# Side-chain substitutions in a minibinder for 6-carboxy-5,6,7,8-tetrahydropterin synthase

The starting design is an 82-residue minibinder that lays two helices against 6-carboxy-5,6,7,8-tetrahydropterin synthase from Ignavibacteriota.

Target: MKIAKEFRWEMGHRLQCHKGKCYNLHGHSYKLLVEFSGGIEDNGMVLDYFDVKEIVGPIVEELDHAVIIYNKDTALLEAIKNLNSAHVVVNFESTAENLCRYFLKKIKEAKLPSNITDIMVKVYETENTYAEESVCLIDYSNHD

Starting binder: HLSPAERRARLASLREQLRILQQGFRSFQGRFRAPLAEEAGAGNMSGEEREEFARRRRKFPRFLRRVARAIRKVQRQIAALQ

Backbone model:
Amino acid sequence: MKIAKEFRWEMGHRLQCHKGKCYNLHGHSYKLLVEFSGGIEDNGMVLDYFDVKEIVGPIVEELDHAVIIYNKDTALLEAIKNLNSAHVVVNFESTAENLCRYFLKKIKEAKLPSNITDIMVKVYETENTYAEESVCLIDYSNHD
Amino acid sequence: HLSPAERRARLASLREQLRILQQGFRSFQGRFRAPLAEEAGAGNMSGEEREEFARRRRKFPRFLRRVARAIRKVQRQIAALQ
């Protein structure tokens, strides 16, 4: 059974190796779709939407109205570093694909309930363009 | 005590930082404002959605002021070296 929740935030970034509009510091209205797959628990739920918000909300809140900075983009880092609580430094180019990996890593760190088997994320930089990534939390190679 | 070459390099770096920040400020100002008009027209927001929308609205002017301060800081550093 699958359940999902959407999150939205405003964030600035640039892609250092790109020559088009993405090379300039610019903003997007981002959307995250998070999907959890798992068994239905005795309460009739896969995962309570309040718990989804408590897990994912803080991750999105840190990025909201901030600039995400690739740590090797020294020009952007120098320009923005004095924006207290208004920037996040990462070790990757902030493509939609890498943001998917970032969210999956952060969500996995939250220690999900054991009935959850899979996580899928979609990161939209526009209404109709997205990157998608998923992870299986179950290691089927284990034996009883 | 910057050498003439070091001074030229520092000015070039600061001018690049200024360009980055000014481009960002224009983009943020245009994009971060747009969600208010569309969401205000929706009419079907939950109480939770309305509260989240209100929190985002409060962040917007604060973020823009911080970017504007960073721009002014870089401008002062350029002026001090000219």
């Amino acid at each position: 059974m699958k359940i999902a929740k959407e999150f939205r935030w405003e964030m600035g970034h640039r892609l250092q190796c790109h020559k088009g509009k993405c090379y300039n510091l610019h903003g997007h209205s981002y959307k995250l779709l998070v999907e959890f797959s798992g068994g239905i628990e005795d309460n009739g739920m896969v995962l309570d939407y309040f718990d989804v918000k408590e897990i994912v909300g803080p991750i999105v809140e840190e990025l909201d109205h901030a600039v995400i900075i690739y740590n090797k983009d020294t020009a952007l880092l120098e320009a923005i570093k004095n924006l207290n609580s208004a920037h996040v430094v990462v070790n990757f180019e902030s493509t939609a694909e890498n943001l998917c990996r970032y969210f999956l890593k952060k969500i996995k760190e939250a220690k999900l309930p054991s009935n959850i088997t899979d996580i899928m994320v979609k990161v939209y930089e526009t209404e109709n363009t997205y990157a998608e990534e998923s992870v299986c939390l179950i290691d089927y190679s284990n034996h009883d | 005590h910057l050498s003439p070459a070091e001074r030229r390099a520092r000015l070039a770096s600061l001018r690049e930082q200024l360009r980055i920040l000014q481009q960002g400020f224009r983009s943020f100002q245009g994009r971060f404002r747009a969600p208010l008009a569309e969401e205000a027209g929706a009419g079907n927001m939950s109480g939770e959605e309305r509260e989240e929308f209100a929190r985002r609205r409060r962040k917007f002017p604060r973020f823009l002021r911080r970017v504007a301060r960073a721009i002014r800081k870089v401008q002062r550093q350029i002026a001090a070296l000219q």

On binder helix 1, Ile20 rests against target Leu25, Ala75 and Leu76, while Ser27, Phe28 and Arg31 gather around target Gly27. On helix 2, Phe63 covers target His65 to Val67, and Arg56 and Lys59 pair with acidic target residues.

All structures and binding changes are computed, and none is confirmed by measurement. Each round modifies the best design so far, called the reference. Substitutions are always in the binder.

## Ile20→Leu + Gly24→Glu

This round examines Ile20→Leu + Gly24→Glu. Predicted binding is greatly diminished, and the variant cannot be placed reliably. Leucine reshapes a hydrophobic contact with target Leu25, while glutamate adds bulk and charge where glycine grazes that same residue. Either could spoil the fit.

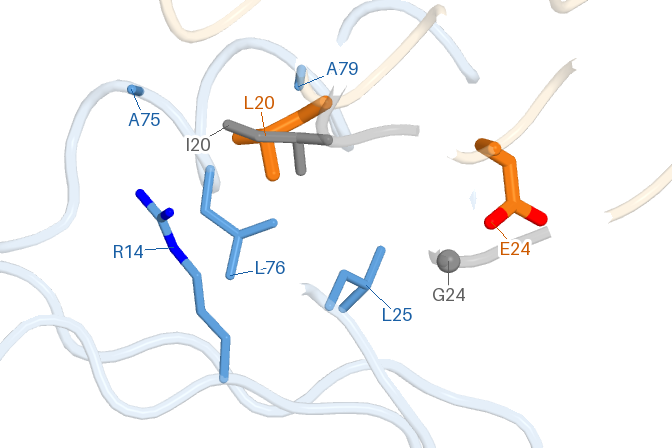
Ile20→Leu + Gly24→Glu near target Leu25, Ala75 and Leu76, with old side chains gray, new ones orange and target residues blue. Each close-up shows one of several predicted models, with close polar atoms joined by dashes; the text goes by what most predictions agree on, which may be fewer bonds.

## Glu16→Phe + Ile20→Tyr

Relative to the reference, Glu16→Phe + Ile20→Tyr makes the predicted interaction far weaker. No dependable binding mode emerges. Glu16 is peripheral, so tyrosine crowding the nonpolar site of Ile20 is a plausible but unisolated cause.

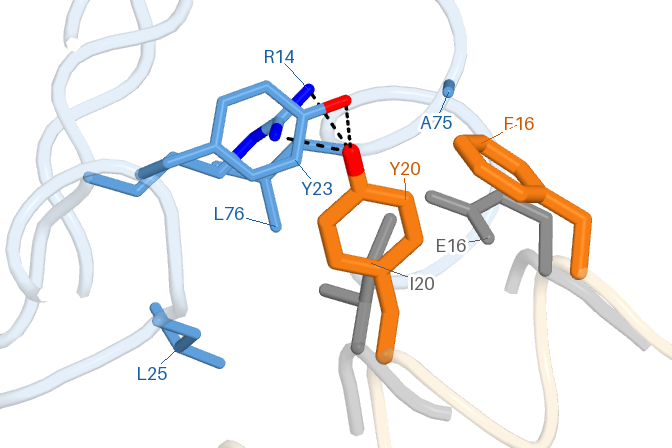
Glu16→Phe + Ile20→Tyr beside target Arg14, Leu25, Ala75 and Leu76.

## Gln17→Lys + Ser27→Tyr

Following Gln17→Lys + Ser27→Tyr, the modelled complex is much less stable, and its geometry is uncertain. In the reference, Gln17 lies against target Glu78 and Ala79, and Ser27 hydrogen-bonds to the backbone of target Gly27. A bulky ring probably cannot reproduce serine's close approach.

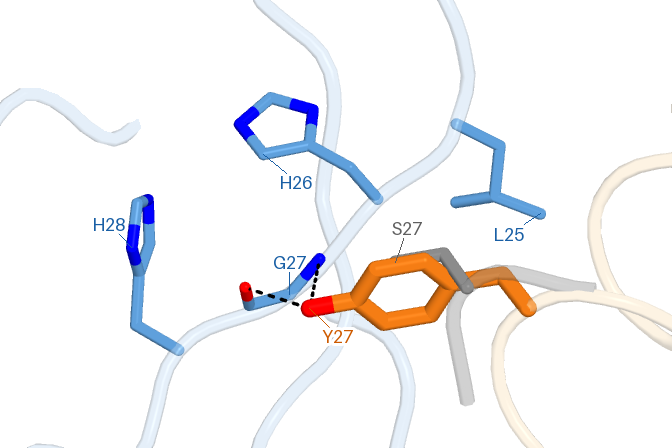
Ser27→Tyr beside target Leu25 to His28.

## Gln17→His + Pro35→Ala

Here Gln17→His + Pro35→Ala is examined. Predicted binding is enhanced, and the variant becomes the reference. His17 keeps the contacts with target Glu78 and Ala79, while Ala35 makes no lasting contact.

Elsewhere, Arg31 gains a hydrogen bond to target Ser29, and Glu48 and Arg55 gain salt bridges to target Lys5 and Glu61, respectively, although Phe28 and Phe32 lose some packing. Removing a helical proline may let the binder settle differently, but neither substitution is tested alone.

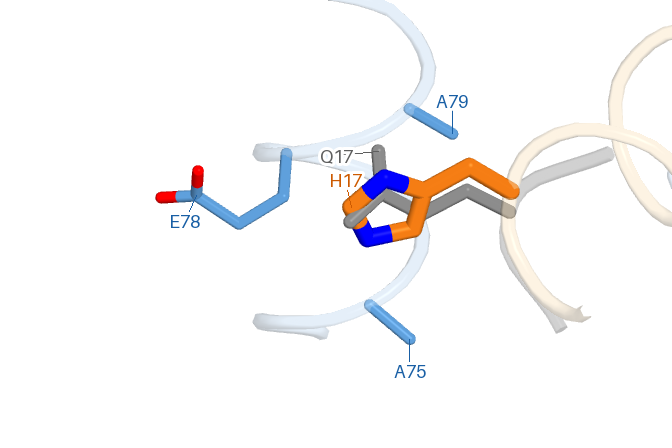
Gln17→His beside target Ala75, Glu78 and Ala79.

## Lys59→Ile

Against the new reference, Lys59→Ile makes the computed interaction far weaker. Isoleucine still touches target His65 but cannot form lysine's salt bridges to target Glu61 and Asp64. Binder Arg55 and Arg56 also lose salt bridges, suggesting that Lys59 supports a wider charged network.

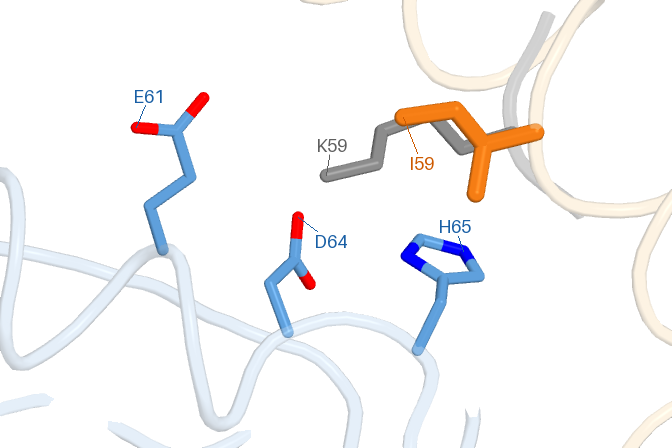
Lys59→Ile with target Glu61, Asp64 and His65.

## Phe63→Ile

After Phe63→Ile, the complex is predicted to be much less stable. The ring covers target His65, Ala66, Val67 and Ala86, whereas isoleucine only skims the surface. Binder Phe28 and Arg31 lose packing too, and a new salt bridge from Arg31 to target Glu10 apparently cannot compensate.

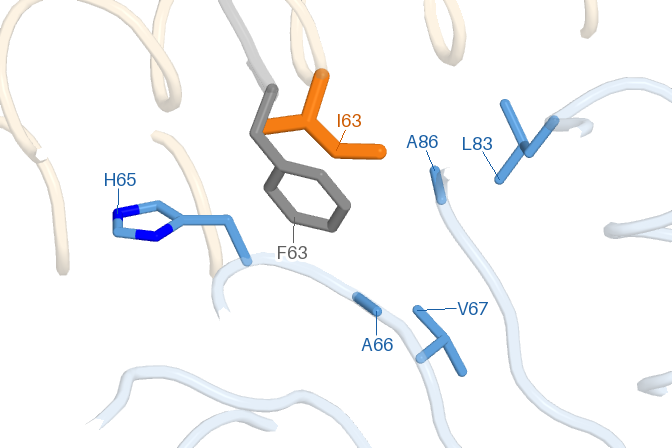
Phe63→Ile with target His65 to Val67, Leu83 and Ala86.

## His17→Tyr

This round tests His17→Tyr. Predicted binding is essentially unaffected, so histidine stays. Tyrosine retains contact with target Glu78 and Ala79 and also reaches Ala75, but the added coverage brings no evident benefit.

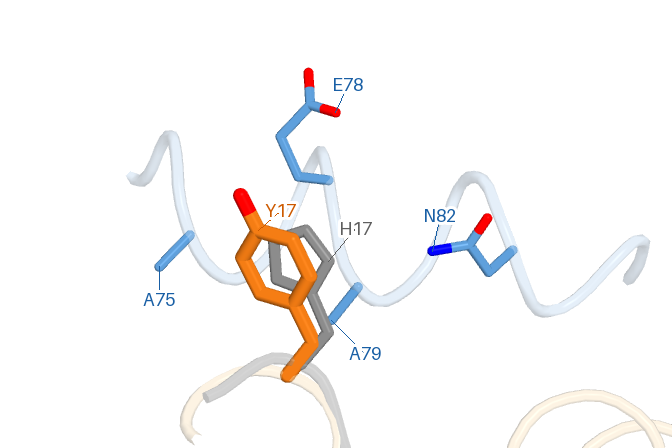
His17→Tyr near target Ala75, Glu78, Ala79 and Asn82.

## Glu52→Asn

Relative to the reference, Glu52→Asn makes the predicted interaction stronger, and it is carried forward. Both side chains only brush target Arg8. The substitution removes a negative charge, but the contacts do not explain the gain.

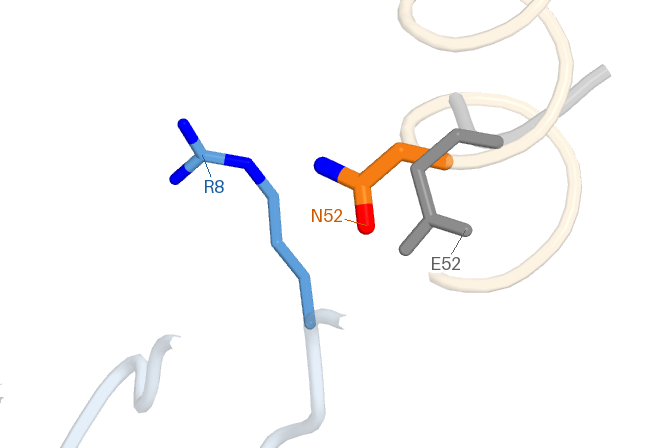
Glu52→Asn near target Arg8.

## Ile20→Arg + Arg56→Ile + Lys59→Glu

Following Ile20→Arg + Arg56→Ile + Lys59→Glu, the modelled complex is far less stable and has no reliable arrangement. A charge enters a largely hydrophobic site, the salt-bridge partner of target Glu10 disappears, and an acid replaces the lysine facing target Glu61 and Asp64. Each could contribute.

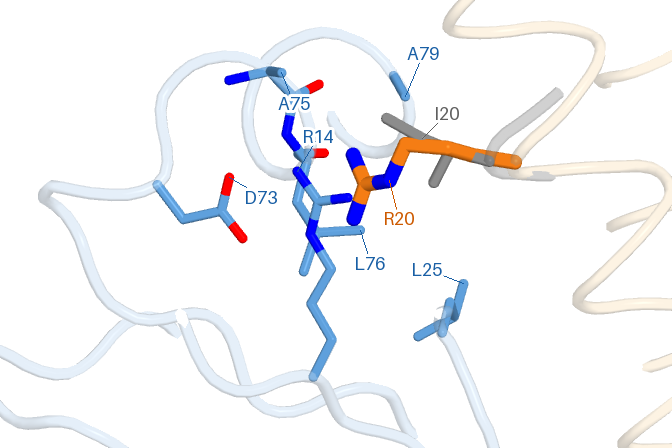
Ile20→Arg, with the variant overlaid on the earlier design's pose, near target Arg14, Leu25 and Leu76.

## Arg31→Tyr + Phe63→Val

Here Arg31→Tyr + Phe63→Val is examined. Computed binding is sharply diminished, leaving the binder's position unresolved. Tyrosine replaces the arginine that hydrogen-bonds to target Ser29, and valine probably shares isoleucine's poor reach at position 63.

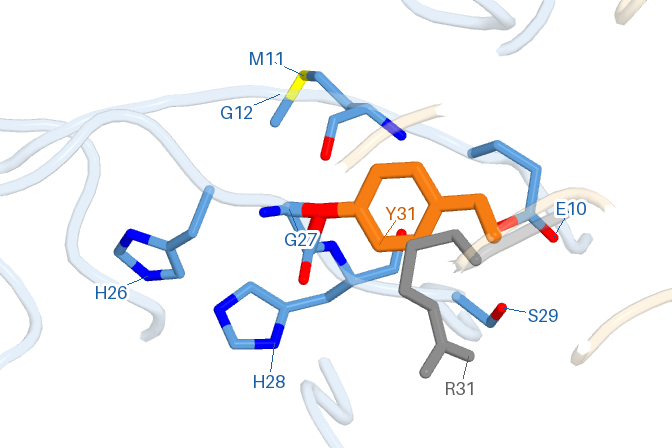
Arg31→Tyr near target Glu10, Gly27 and Ser29.

## Ser27→Leu + Phe63→Ser

Compared with the reference, Ser27→Leu + Phe63→Ser makes the predicted interaction much weaker. No trustworthy placement is found. Leucine has no hydroxyl to offer the backbone of target Gly27, and serine lacks phenylalanine's broad face, so both helices may lose their hold.

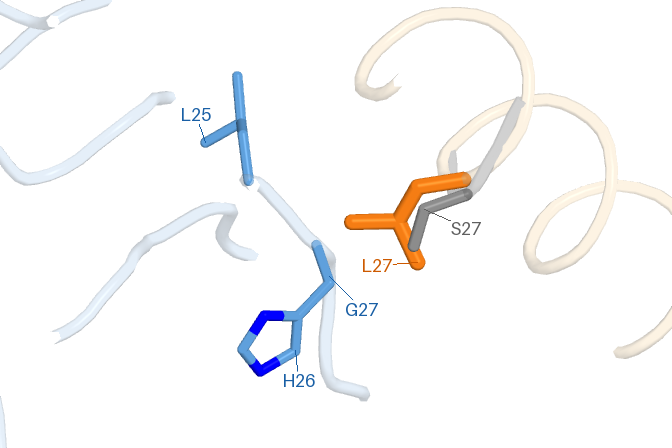
Ser27→Leu, with the variant overlaid on the earlier design's pose, beside target Leu25, His26 and Gly27.

## Gln23→Glu + Lys59→Leu

With Gln23→Glu + Lys59→Leu, the complex is expected to be less stable. Position 23 still touches target Asn24. Leu59 keeps contact with target His65 but forfeits the salt bridges to Glu61 and Asp64, the likelier cause given the result with isoleucine.

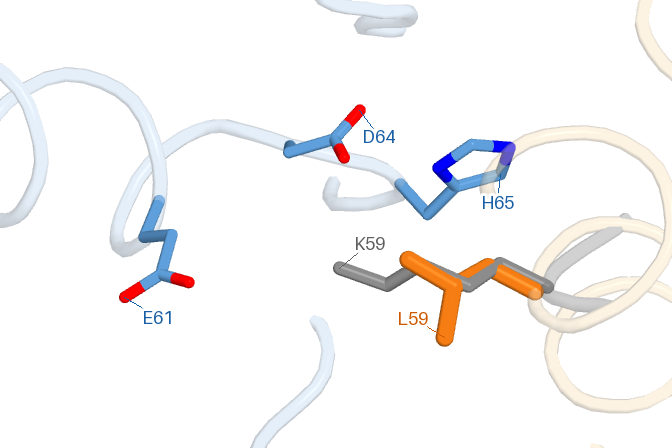
Lys59→Leu with target Glu61, Asp64 and His65.

## His17→Leu + Arg19→Ser + Phe63→Tyr

This round examines His17→Leu + Arg19→Ser + Phe63→Tyr. Predicted binding is greatly diminished. Leu17 preserves histidine's contacts, and Ser19 removes a positive charge near target Arg14. Tyr63, however, no longer lies against target His65 and Ala66, and binder Phe28 exchanges target Leu25 for Met11. The added hydroxyl may shift the ring, although its effect is not isolated.

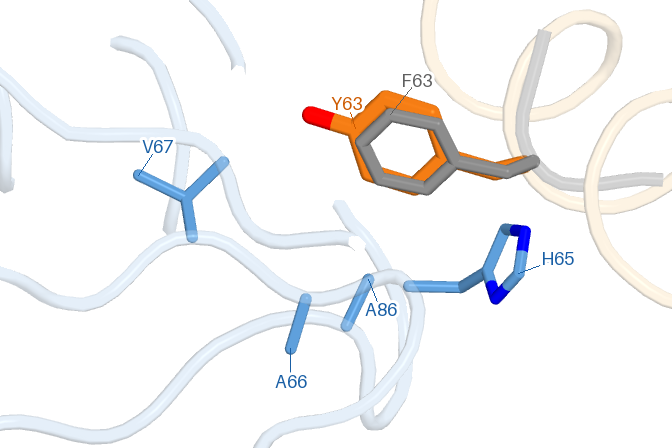
Phe63→Tyr with target His65, Ala66, Val67 and Ala86.

## Phe25→Tyr

Relative to the reference, Phe25→Tyr makes the modelled interaction neither clearly stronger nor weaker, and it is not retained. Neither ring engages the target consistently. Binder Lys73 loses contact with target Asn82 at little apparent cost.

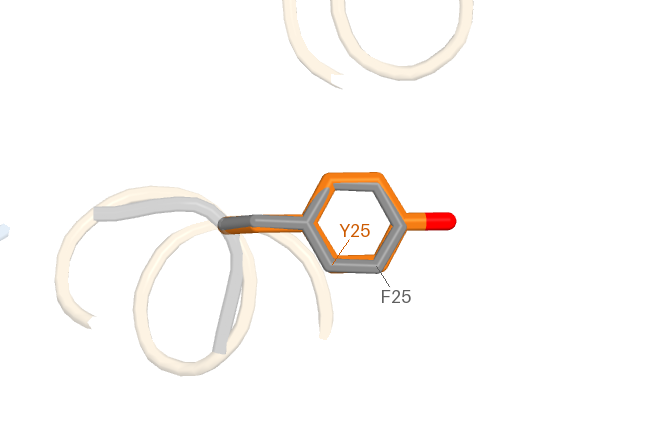
Phe25→Tyr, with no target residue close enough to draw.

## His17→Lys + Arg31→Glu + Arg66→Thr

Following His17→Lys + Arg31→Glu + Arg66→Thr, the predicted complex is less stable. Lys17 and Arg55 gain salt bridges to target Glu78 and Glu10, respectively, and position 66 remains marginal. Glu31 still touches target Gly27 but lacks the hydrogen bond to Ser29, a loss that may help outweigh those gains.

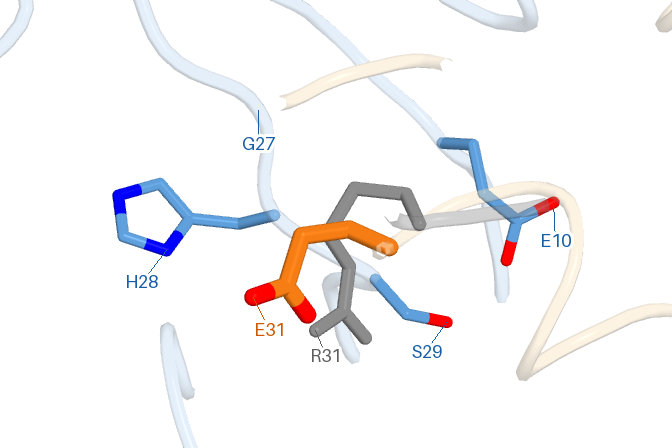
Arg31→Glu near target Glu10 and Gly27 to Ser29.

## Arg56→Gln

Here Arg56→Gln is tested. Computed binding is about the same, and the reference stands. Glutamine stays against target Glu10 without the salt bridge, while binder Phe28 regains target Val67. This charge pair therefore appears dispensable.

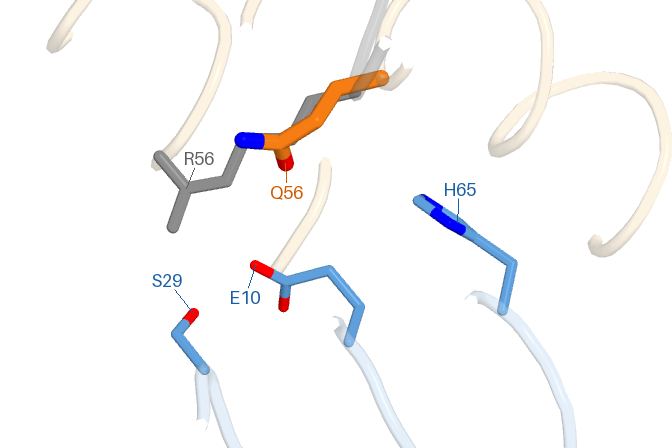
Arg56→Gln with target Glu10, Ser29 and His65.

## Leu21→Trp + Lys59→Tyr + Phe60→His

Against the reference, Leu21→Trp + Lys59→Tyr + Phe60→His makes the predicted interaction far weaker. Trp21 reaches target Leu83 as well as Ala79, and His60 adds a hydrogen bond to target His65. However, the salt bridges at position 59 vanish, and binder Phe63 loses its packing with target Ala66, Val67 and Ala86. These losses probably dominate.

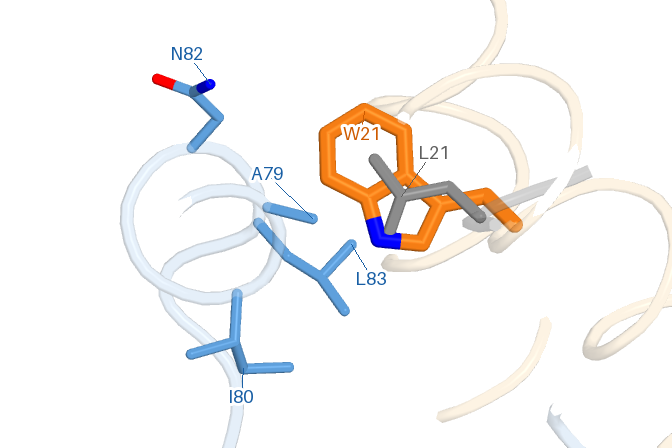
Leu21→Trp near target Ala79, Ile80, Asn82 and Leu83.

## Arg19→Ile + Met45→Pro + Arg56→Gln

After Arg19→Ile + Met45→Pro + Arg56→Gln, the modelled complex is more stable, and all three substitutions enter the reference. Neither Ile19 nor the loop residue Pro45 holds a target contact, but the positive charge beside target Arg14 is gone. Gln56 hydrogen-bonds to target Glu10 and His65, and binder Glu38 gains a salt bridge to target Arg8.

Because Arg56→Gln alone is neutral, the gain seems to need at least one of its companions, perhaps through reduced repulsion or a stiffer loop.

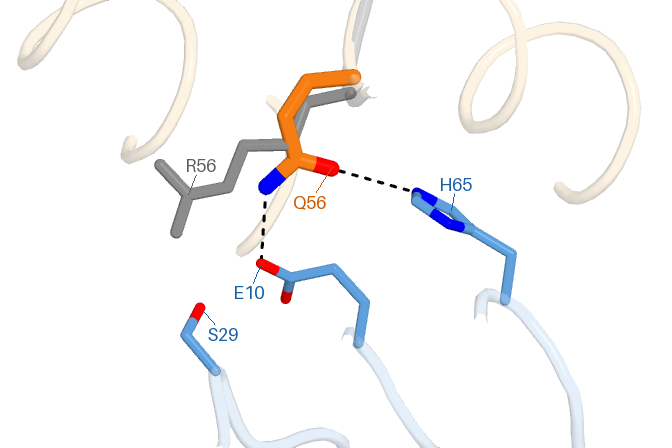
Arg56→Gln in the combined variant, with target Glu10, Ser29 and His65.

## Lys73→Ala + Gln77→Arg

This round examines Lys73→Ala + Gln77→Arg. Predicted binding is essentially unaffected, and the pair is not kept. Lys73 rests on target Asn82 and Gln77 grazes it, whereas neither replacement maintains a contact. This edge of the interface seems to contribute little.

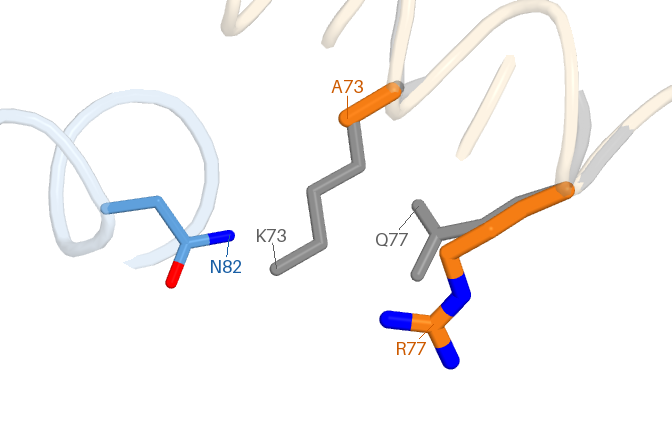
Lys73→Ala + Gln77→Arg near target Asn82.

## Gln17→His + Arg19→Ile + Pro35→Ala + Met45→Pro + Glu52→Asn + Arg56→Gln

The best design overall carries these six substitutions. It is predicted to bind far better than the starting design, and its interface is modelled with confidence.

Final binder: HLSPAERRARLASLREHLIILQQGFRSFQGRFRAALAEEAGAGNPSGEERENFARQRRKFPRFLRRVARAIRKVQRQIAALQ

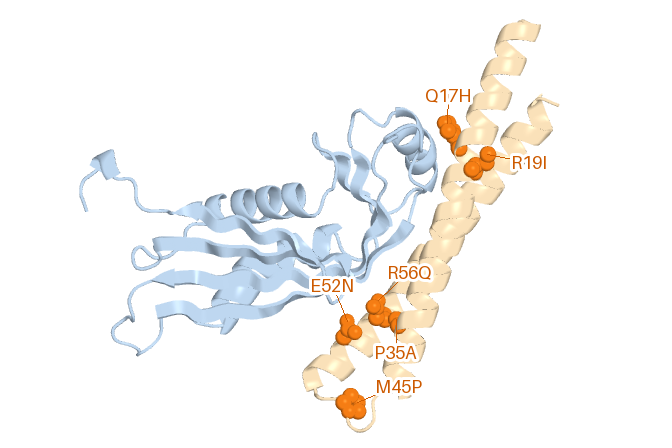
The final complex, with the target pale blue, the binder pale orange and side chains that differ from the start as orange spheres.

## What the target wants from a binder

On helix 2, the predictions most clearly favor a positive Lys59 facing target Glu61 and Asp64, and an aromatic Phe63 across target His65 to Val67. Position 56 accepts either arginine or glutamine beside target Glu10.

On helix 1, they favor hydrophobic Ile20 against target Leu25 and Leu76, a small polar Ser27 at the backbone of target Gly27, and Arg31 hydrogen-bonding to target Ser29, although this evidence comes from combined substitutions. Phe28 adds packing but is never varied, and position 17 accepts histidine or tyrosine.

The predicted gains leave these central residues intact. They accompany changes around them: removing a helical proline, introducing a loop proline, and neutralizing positions 19 and 52, of which only the change at 52 is isolated. The predictions disfavor shrinking Phe63 or removing the charge of Lys59 and, less certainly, adding bulk at positions 20, 24 or 27. Where Lys59 or Phe63 is replaced, new contacts elsewhere do not restore predicted binding.